Designing a minibinder against 4-carboxymuconolactone decarboxylase

The site on 4-carboxymuconolactone decarboxylase poses a problem of mixed chemistry. Its largely helical surface sets nonpolar side chains among glutamates, histidines and an arginine. Covering nonpolar surface releases ordered water, but covering a charged group is costly unless the binder supplies a partner for it. A binder has to manage both within a small area.

Target sequence: MTEDEAHATLRARGRQEMREILGAPFTEAHDAATTPFTAPVAALVEEMAYASLWTRPHLDRKQRSLITLAMLCALNHPEELRIHLVAALNNGCTADEIREVFTHAVAYCGFPSAIDALRMAEAVLKEEGKL

Starting binder, 76 residues: MSDRERLRALVDSFLREISELFRRGEGSSESLKRVAREYERRIKELARQMGPPSPEVKEALRTLEYGAGANERGAV

In silico complex, binder last:
Amino acid sequence: MTEDEAHATLRARGRQEMREILGAPFTEAHDAATTPFTAPVAALVEEMAYASLWTRPHLDRKQRSLITLAMLCALNHPEELRIHLVAALNNGCTADEIREVFTHAVAYCGFPSAIDALRMAEAVLKEEGKL
Amino acid sequence: MSDRERLRALVDSFLREISELFRRGEGSSESLKRVAREYERRIKELARQMGPPSPEVKEALRTLEYGAGANERGAV
Repeated sequence: MTEDEAHATLRARGRQEMREILGAPFTEAHDAATTPFTAPVAALVEEMAYASLWTRPHLDRKQRSLITLAMLCALNHPEELRIHLVAALNNGCTADEIREVFTHAVAYCGFPSAIDALRMAEAVLKEEGKL
Repeated sequence: MSDRERLRALVDSFLREISELFRRGEGSSESLKRVAREYERRIKELARQMGPPSPEVKEALRTLEYGAGANERGAV
């Protein structure tokens, strides 16, 4: 297998994982927004995050989603947080589990970040029919 | 053409429009949101003709939302 064939294999897997985890609406918009200038980074996201990290053993997709929500809350990435709230529901996280991630985050991220995340979670949960 | 085919065609047209904006370097937050609002009106009108809310309409509106925010996303 050549290096180019190995990357093509990983990218195809990453696109499949991305669609399963994030959903078709996001992957279609992601593809539409990709240009020749941004394509190399988009390929790395697909190969590294979705093909190579989300597929690792010992933590399932649900557990990885809860961890991802906590990190995005702590780093204050609200656009990614919204995307990953939808992903967490796709991966079987419950409304109660999502609330507990951000409740726990109060002690480690502070009230403003945790409250912002809780309000976004409430909005997403209502839109998805989970509240 | 069925209502579901019409819905898919609207989504595909939206995706083509935002792709072209990005290719021309015109994918600003304002331009993406303007295009999304135009398609939202058309999709909501089609949805009224289709009857009760459906998962396909919800997915279509989600695609518009993600497209409208496409220049504001960071990494993963």

All structures and binding outcomes here are computed, and none is measured in the laboratory. Each mutant is built on and compared with the parent, meaning the best design so far. Substitutions always refer to the binder.

At the start, the binder's helix 1 lies along target E28, A32, A33 and T35. Helix 3 covers target P25, F26 and I83 and meets a charged cluster of R82, E127 and E128. The binder's C-terminal tail reaches toward target V45, E80 and H84.

1. The E72K mutant, altered in helix 3, is predicted to associate with the target more readily than the parent. The original glutamate sits close to target E79, a pairing of like charges. The lysine only grazes E79, so the gain probably comes from relieving repulsion more than from forming a new bond. K72 is carried forward.

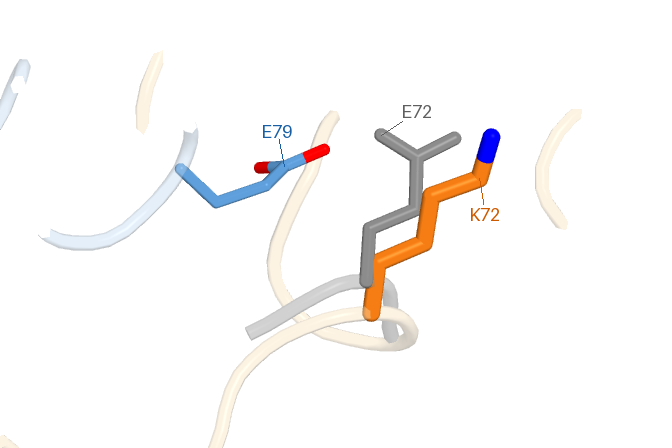
E72K beside target E79, with the old side chain in gray, the new one in orange and target residues in blue. Throughout, dashed lines are the polar contacts of just the one model drawn; the text goes by what most predictions agree on, which may be fewer bonds.

2. L15I, in helix 1, sharply weakens predicted affinity. The leucine rests against target E28 and A32, whereas the mutant cannot be placed reliably on the target. Isoleucine is the same size but branches next to the backbone, which may suit both the helix and this contact less well. L15 stays.

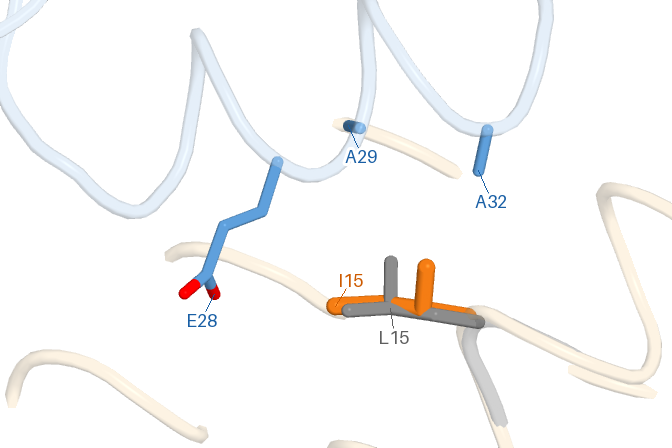
L15I overlaid on the parent's pose, near target E28, A29 and A32.

3. The computed outcome of D3Y for target engagement is a large loss. D3, at the beginning of helix 1, has no lasting contact with the target, and the mutant yields no trustworthy bound structure. Contacts do not explain this result. Aspartate often stabilizes the N-terminal end of a helix, so an effect on the binder's own fold is possible. D3 stays.

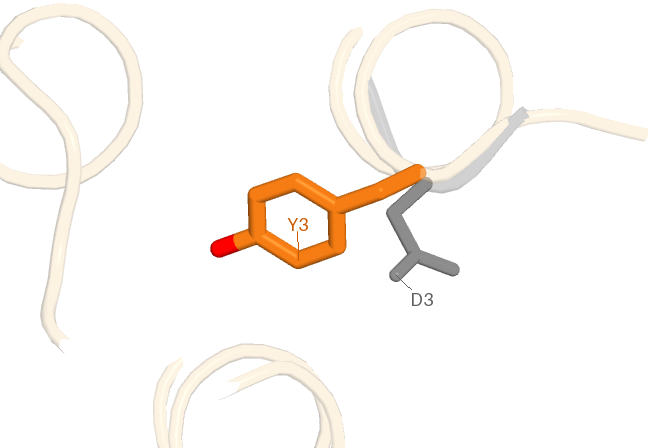
D3Y overlaid on the parent's pose, with no target residue close enough to draw.

4. The mutant carrying R23Q in helix 1 and G74L in the tail is expected to bind more readily than the parent. R23 has no stable contact, while Q23 hydrogen-bonds to the backbone of target T34. G74 merely brushes target F26 and E80, while L74 packs against target T38 and V41, giving that largely nonpolar patch a hydrocarbon partner. Binder K72 also settles against target E79. Either substitution could account for the gain, and both are carried forward.

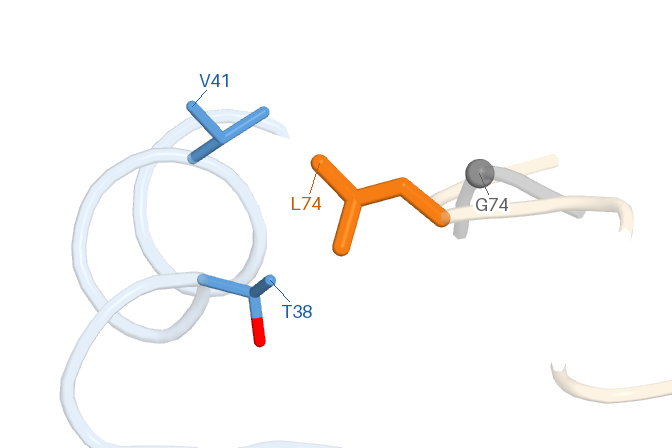
G74L with target T38 and V41.

5. R8A in helix 1, together with T63S in helix 3, greatly weakens modelled affinity. In the parent, R8 forms a salt bridge with target E28 and T63 leans on target P25. The mutant has no dependable pose. Alanine removes the charge and serine removes a methyl group, so each plausibly gives up a contact, but the loss cannot be divided between them. Neither is kept.

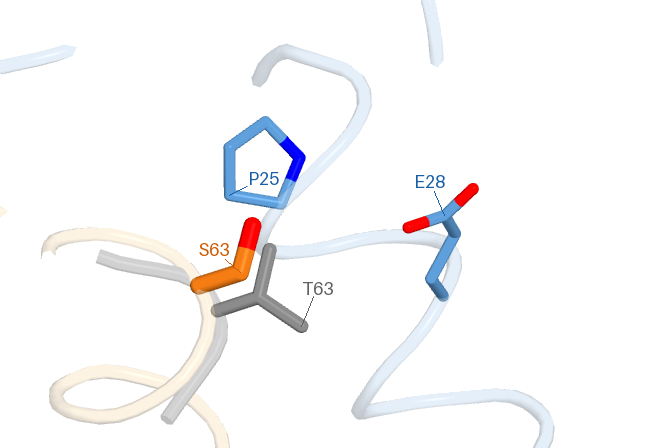
T63S overlaid on the parent's pose, near target P25 and E28.

6. For Y66W, in helix 3, the predicted result is a loss of engagement. The tyrosine lies on target P25, F26 and I83. Tryptophan keeps these partners and also reaches target R82, while elsewhere binder I18, F22 and R73 pick up packing on target A32, T35 and E79, respectively. More contact is thus no guarantee of a better design. The larger ring may fit less comfortably, although the contacts do not show why. Y66 stays.

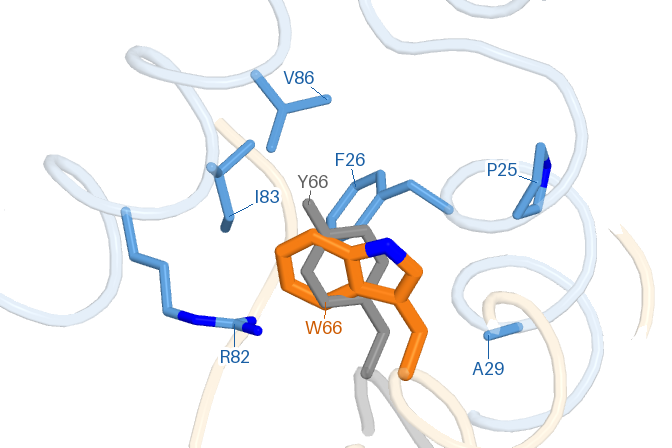
Y66W among target P25, F26, R82 and I83.

7. The R73F mutant, altered in the tail, is predicted to associate more readily than the parent. The arginine makes a salt bridge with target E79 and packs on target I83. Phenylalanine gives up the bridge and lies against both F26 and I83 of the target. Covering this hydrophobic pair is apparently worth more than the ion pair, which must compete with water. F73 is carried forward.

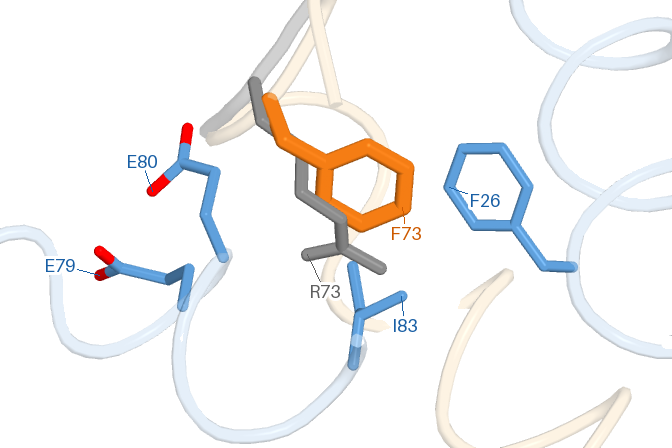
R73F with target F26, E79, E80 and I83.

8. R16E leaves predicted affinity about as it is. Neither side chain at this helix 1 position holds a contact with the target, which is probably why even a charge reversal matters so little. The parent keeps R16.

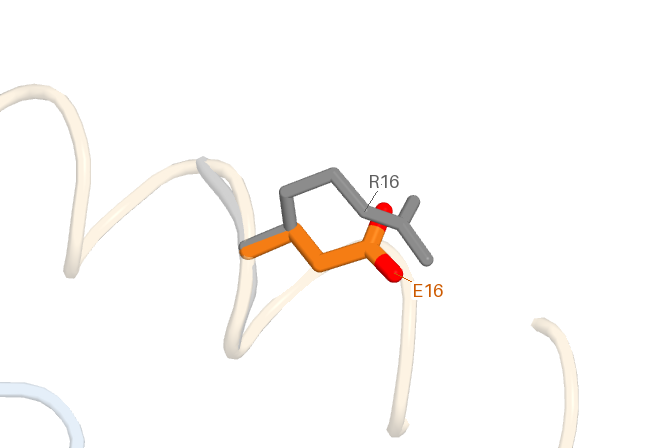
R16E, with no target residue near enough to be shown.

9. The computed effect of G27A on engagement is essentially nil. The position lies in the loop after helix 1, and neither glycine nor alanine makes steady contact with the target. The loop seems to tolerate the added methyl group without profiting from it. G27 stays.

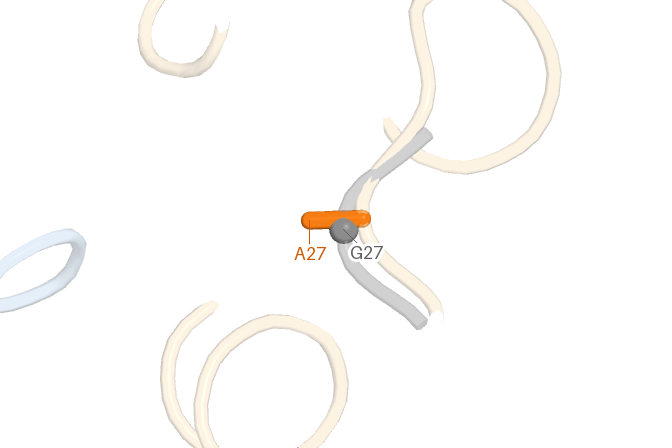
G27A, with no target residue within drawing range.

10. The mutant with S19L and F22W, both in helix 1, is expected to associate far less readily than the parent. S19 packs against target A32, which the larger leucine scarcely touches. F22 rests on target A33, and tryptophan extends that contact to target T35. Meanwhile binder Q23 loses its hydrogen bond to the backbone of target T34. The added bulk may shift the helix against a surface with little room for it, but neither substitution can be blamed individually. Both are dropped.

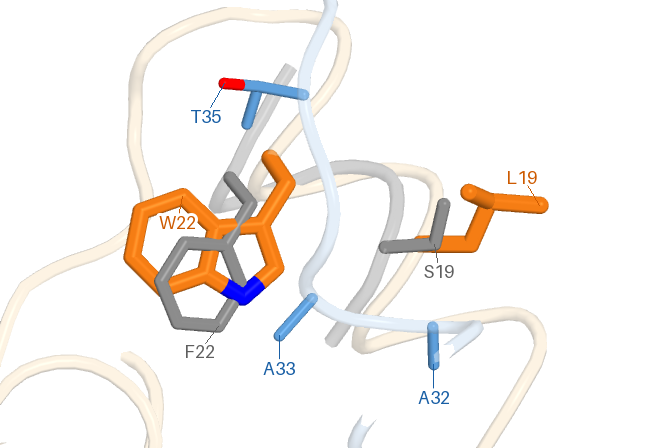
S19L and F22W opposite target A32, A33 and T35.

11. T63Y, in helix 3, weakens modelled affinity. Threonine touches target P25, whereas tyrosine spreads over target A24, P25 and E28 and hydrogen-bonds to E28. Binder K72 also gains a salt bridge with target E79, and binder E65 is no longer near the like charge of target E127. However, binder L15 loses its packing on target A32, and binder R62 its salt bridge with E127. The large ring seems to buy local contacts by disturbing the fit of both helices. T63 stays.

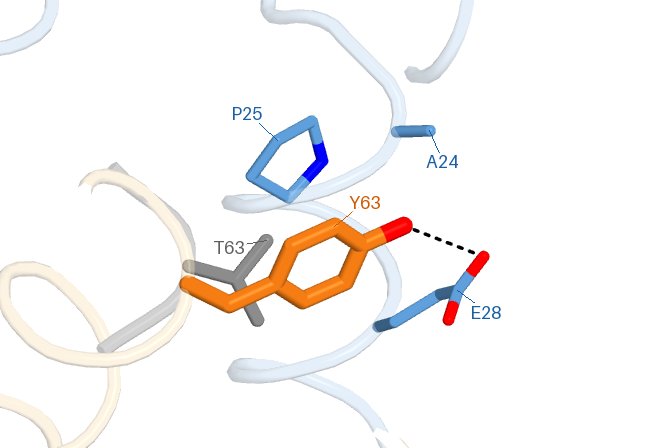
T63Y against target A24, P25 and E28.

12. For E56D, the predicted outcome is no real change in engagement. The substitution shortens an acidic side chain in helix 3, and neither form has a persistent partner on the target, so there is little at the interface to disturb. E56 stays.

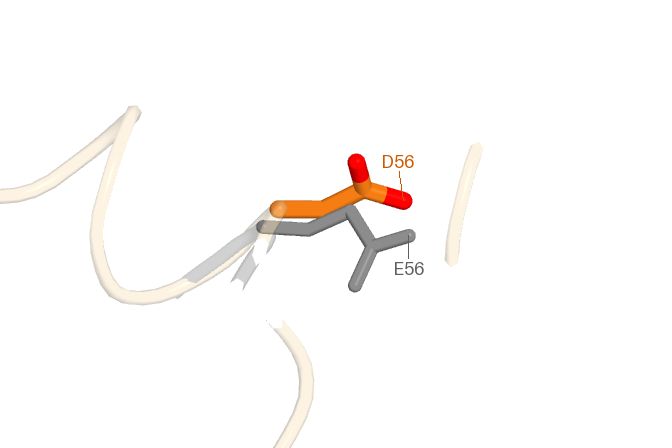
E56D, with no target residue close enough to appear.

13. The R8F mutant is predicted to bind less readily than the parent. The arginine in helix 1 pairs with target E28, and phenylalanine finds no stable contact to replace that salt bridge. Because position 8 changes alone here, the result supports a role for the ion pair. It also fits the loss in mutant 5, without clearing T63S. R8 stays.

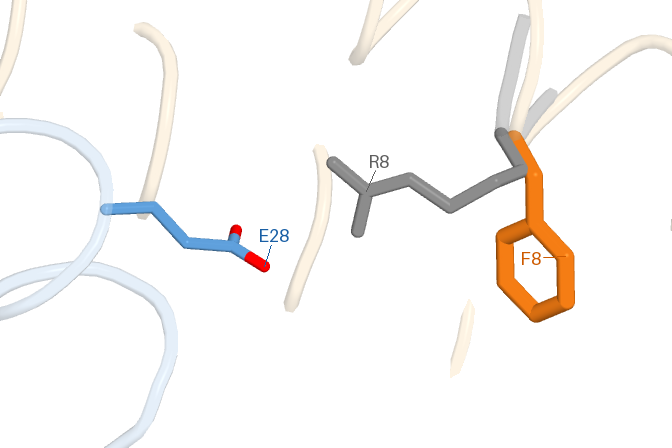
R8F near target E28.

14. R62Y, in helix 3, lowers expected affinity. The arginine packs on target P25 and forms salt bridges with target E127 and E128, at the price of lying near target R82. Tyrosine packs on target P25, V86 and E128 and hydrogen-bonds to E128, and binder E65 is relieved of its closeness to target E127. A neutral hydroxyl is evidently a poor exchange for a positive charge beside these glutamates, even with less repulsion. R62 stays.

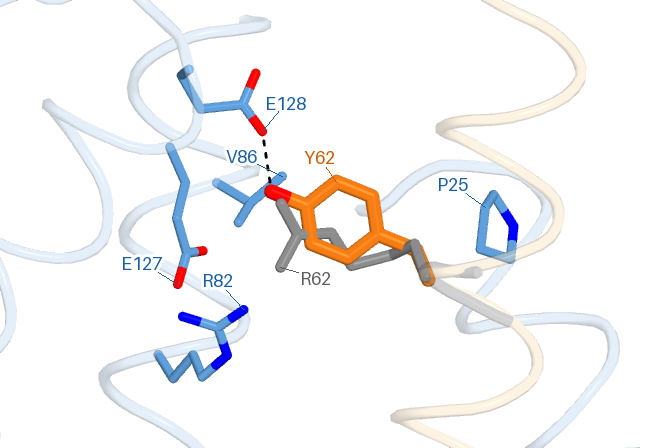
R62Y among target P25, R82, V86, E127 and E128.

15. Y66W, now made in a parent carrying F73, again gives a computed loss of engagement. Tryptophan adds target R82 and V86 to the tyrosine's partners P25, F26 and I83. Binder F22 gains packing on target T35, and binder A75 on target F26 and H30. Binder R62 is no longer close to target R82, but it loses its salt bridge with target E127, and binder E65 loses its bridge with R82. Those losses may contribute, yet they are not seen in mutant 6, so a poorer fit of the larger ring is the more general inference. Y66 stays.

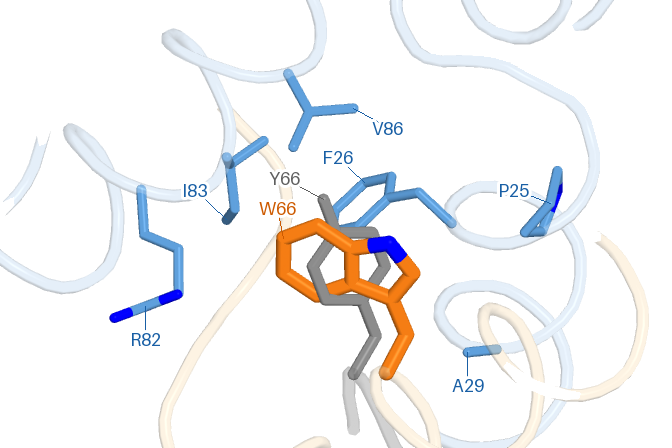
Y66W with target P25, F26, R82, I83 and V86.

16. The F22P mutant is expected to associate less readily than the parent. Phenylalanine packs on target A33, while proline touches target T35 instead. Binder K72 gains a salt bridge with target E79, but binder Q23 loses its hydrogen bond to the backbone of target T34, as it does in mutant 10. Proline lacks a backbone NH and probably distorts this end of helix 1, unseating its neighbor. F22 stays.

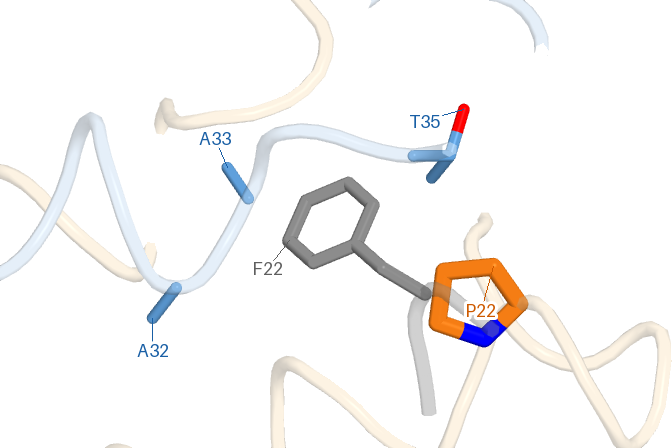
F22P near target A32, A33 and T35.

17. F73L leaves predicted affinity roughly unchanged. Leucine covers the same target residues as phenylalanine, F26 and I83, and binder K72 gains a salt bridge with target E79. Read alongside mutant 7, this suggests that the tail needs hydrophobic bulk here, aromatic or not. The parent keeps F73.

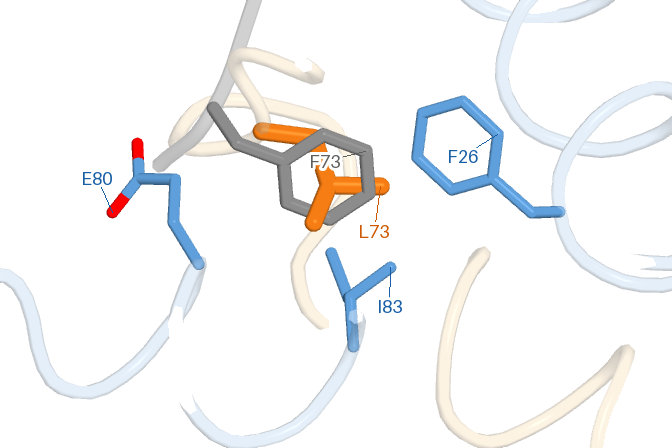
F73L with target F26, E80 and I83.

The best design overall is mutant 7, which carries R23Q, E72K, R73F and G74L. It is predicted to bind far better than the starting design, and its interface is modelled with confidence.

Final sequence: MSDRERLRALVDSFLREISELFQRGEGSSESLKRVAREYERRIKELARQMGPPSPEVKEALRTLEYGAGANKFLAV

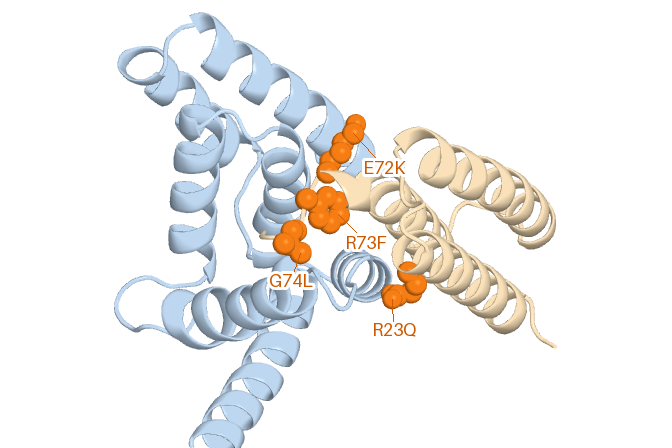
The final complex, with the target in pale blue, the binder in pale orange and side chains that differ from the start as orange spheres.

The predictions favor a binder that covers the target's hydrophobic P25, F26 and I83 with well-fitted side chains: tyrosine at binder position 66, phenylalanine or leucine at 73, and a compact threonine at 63. Binder V76, never varied, joins this patch and hydrogen-bonds through its backbone to target Y50 and H84. Leucine at 74, on target T38 and V41, and glutamine at 23, bonded to the backbone of target T34, are favored as a pair. Along target A32 and A33, the preferred helix 1 keeps L15, S19 and F22.

Around these contacts, the predictions favor positive charges facing the target's glutamates: binder R8 at E28, binder R62 at E127 and E128, and binder K72 beside E79. They argue against an acid at 72, aromatic replacements at 8, 62 or 63, and tryptophan at 66. In helix 1 they disfavor isoleucine at 15, proline at 22, joint enlargement of 19 and 22, and tyrosine at 3, even though that position has no steady contact with the target.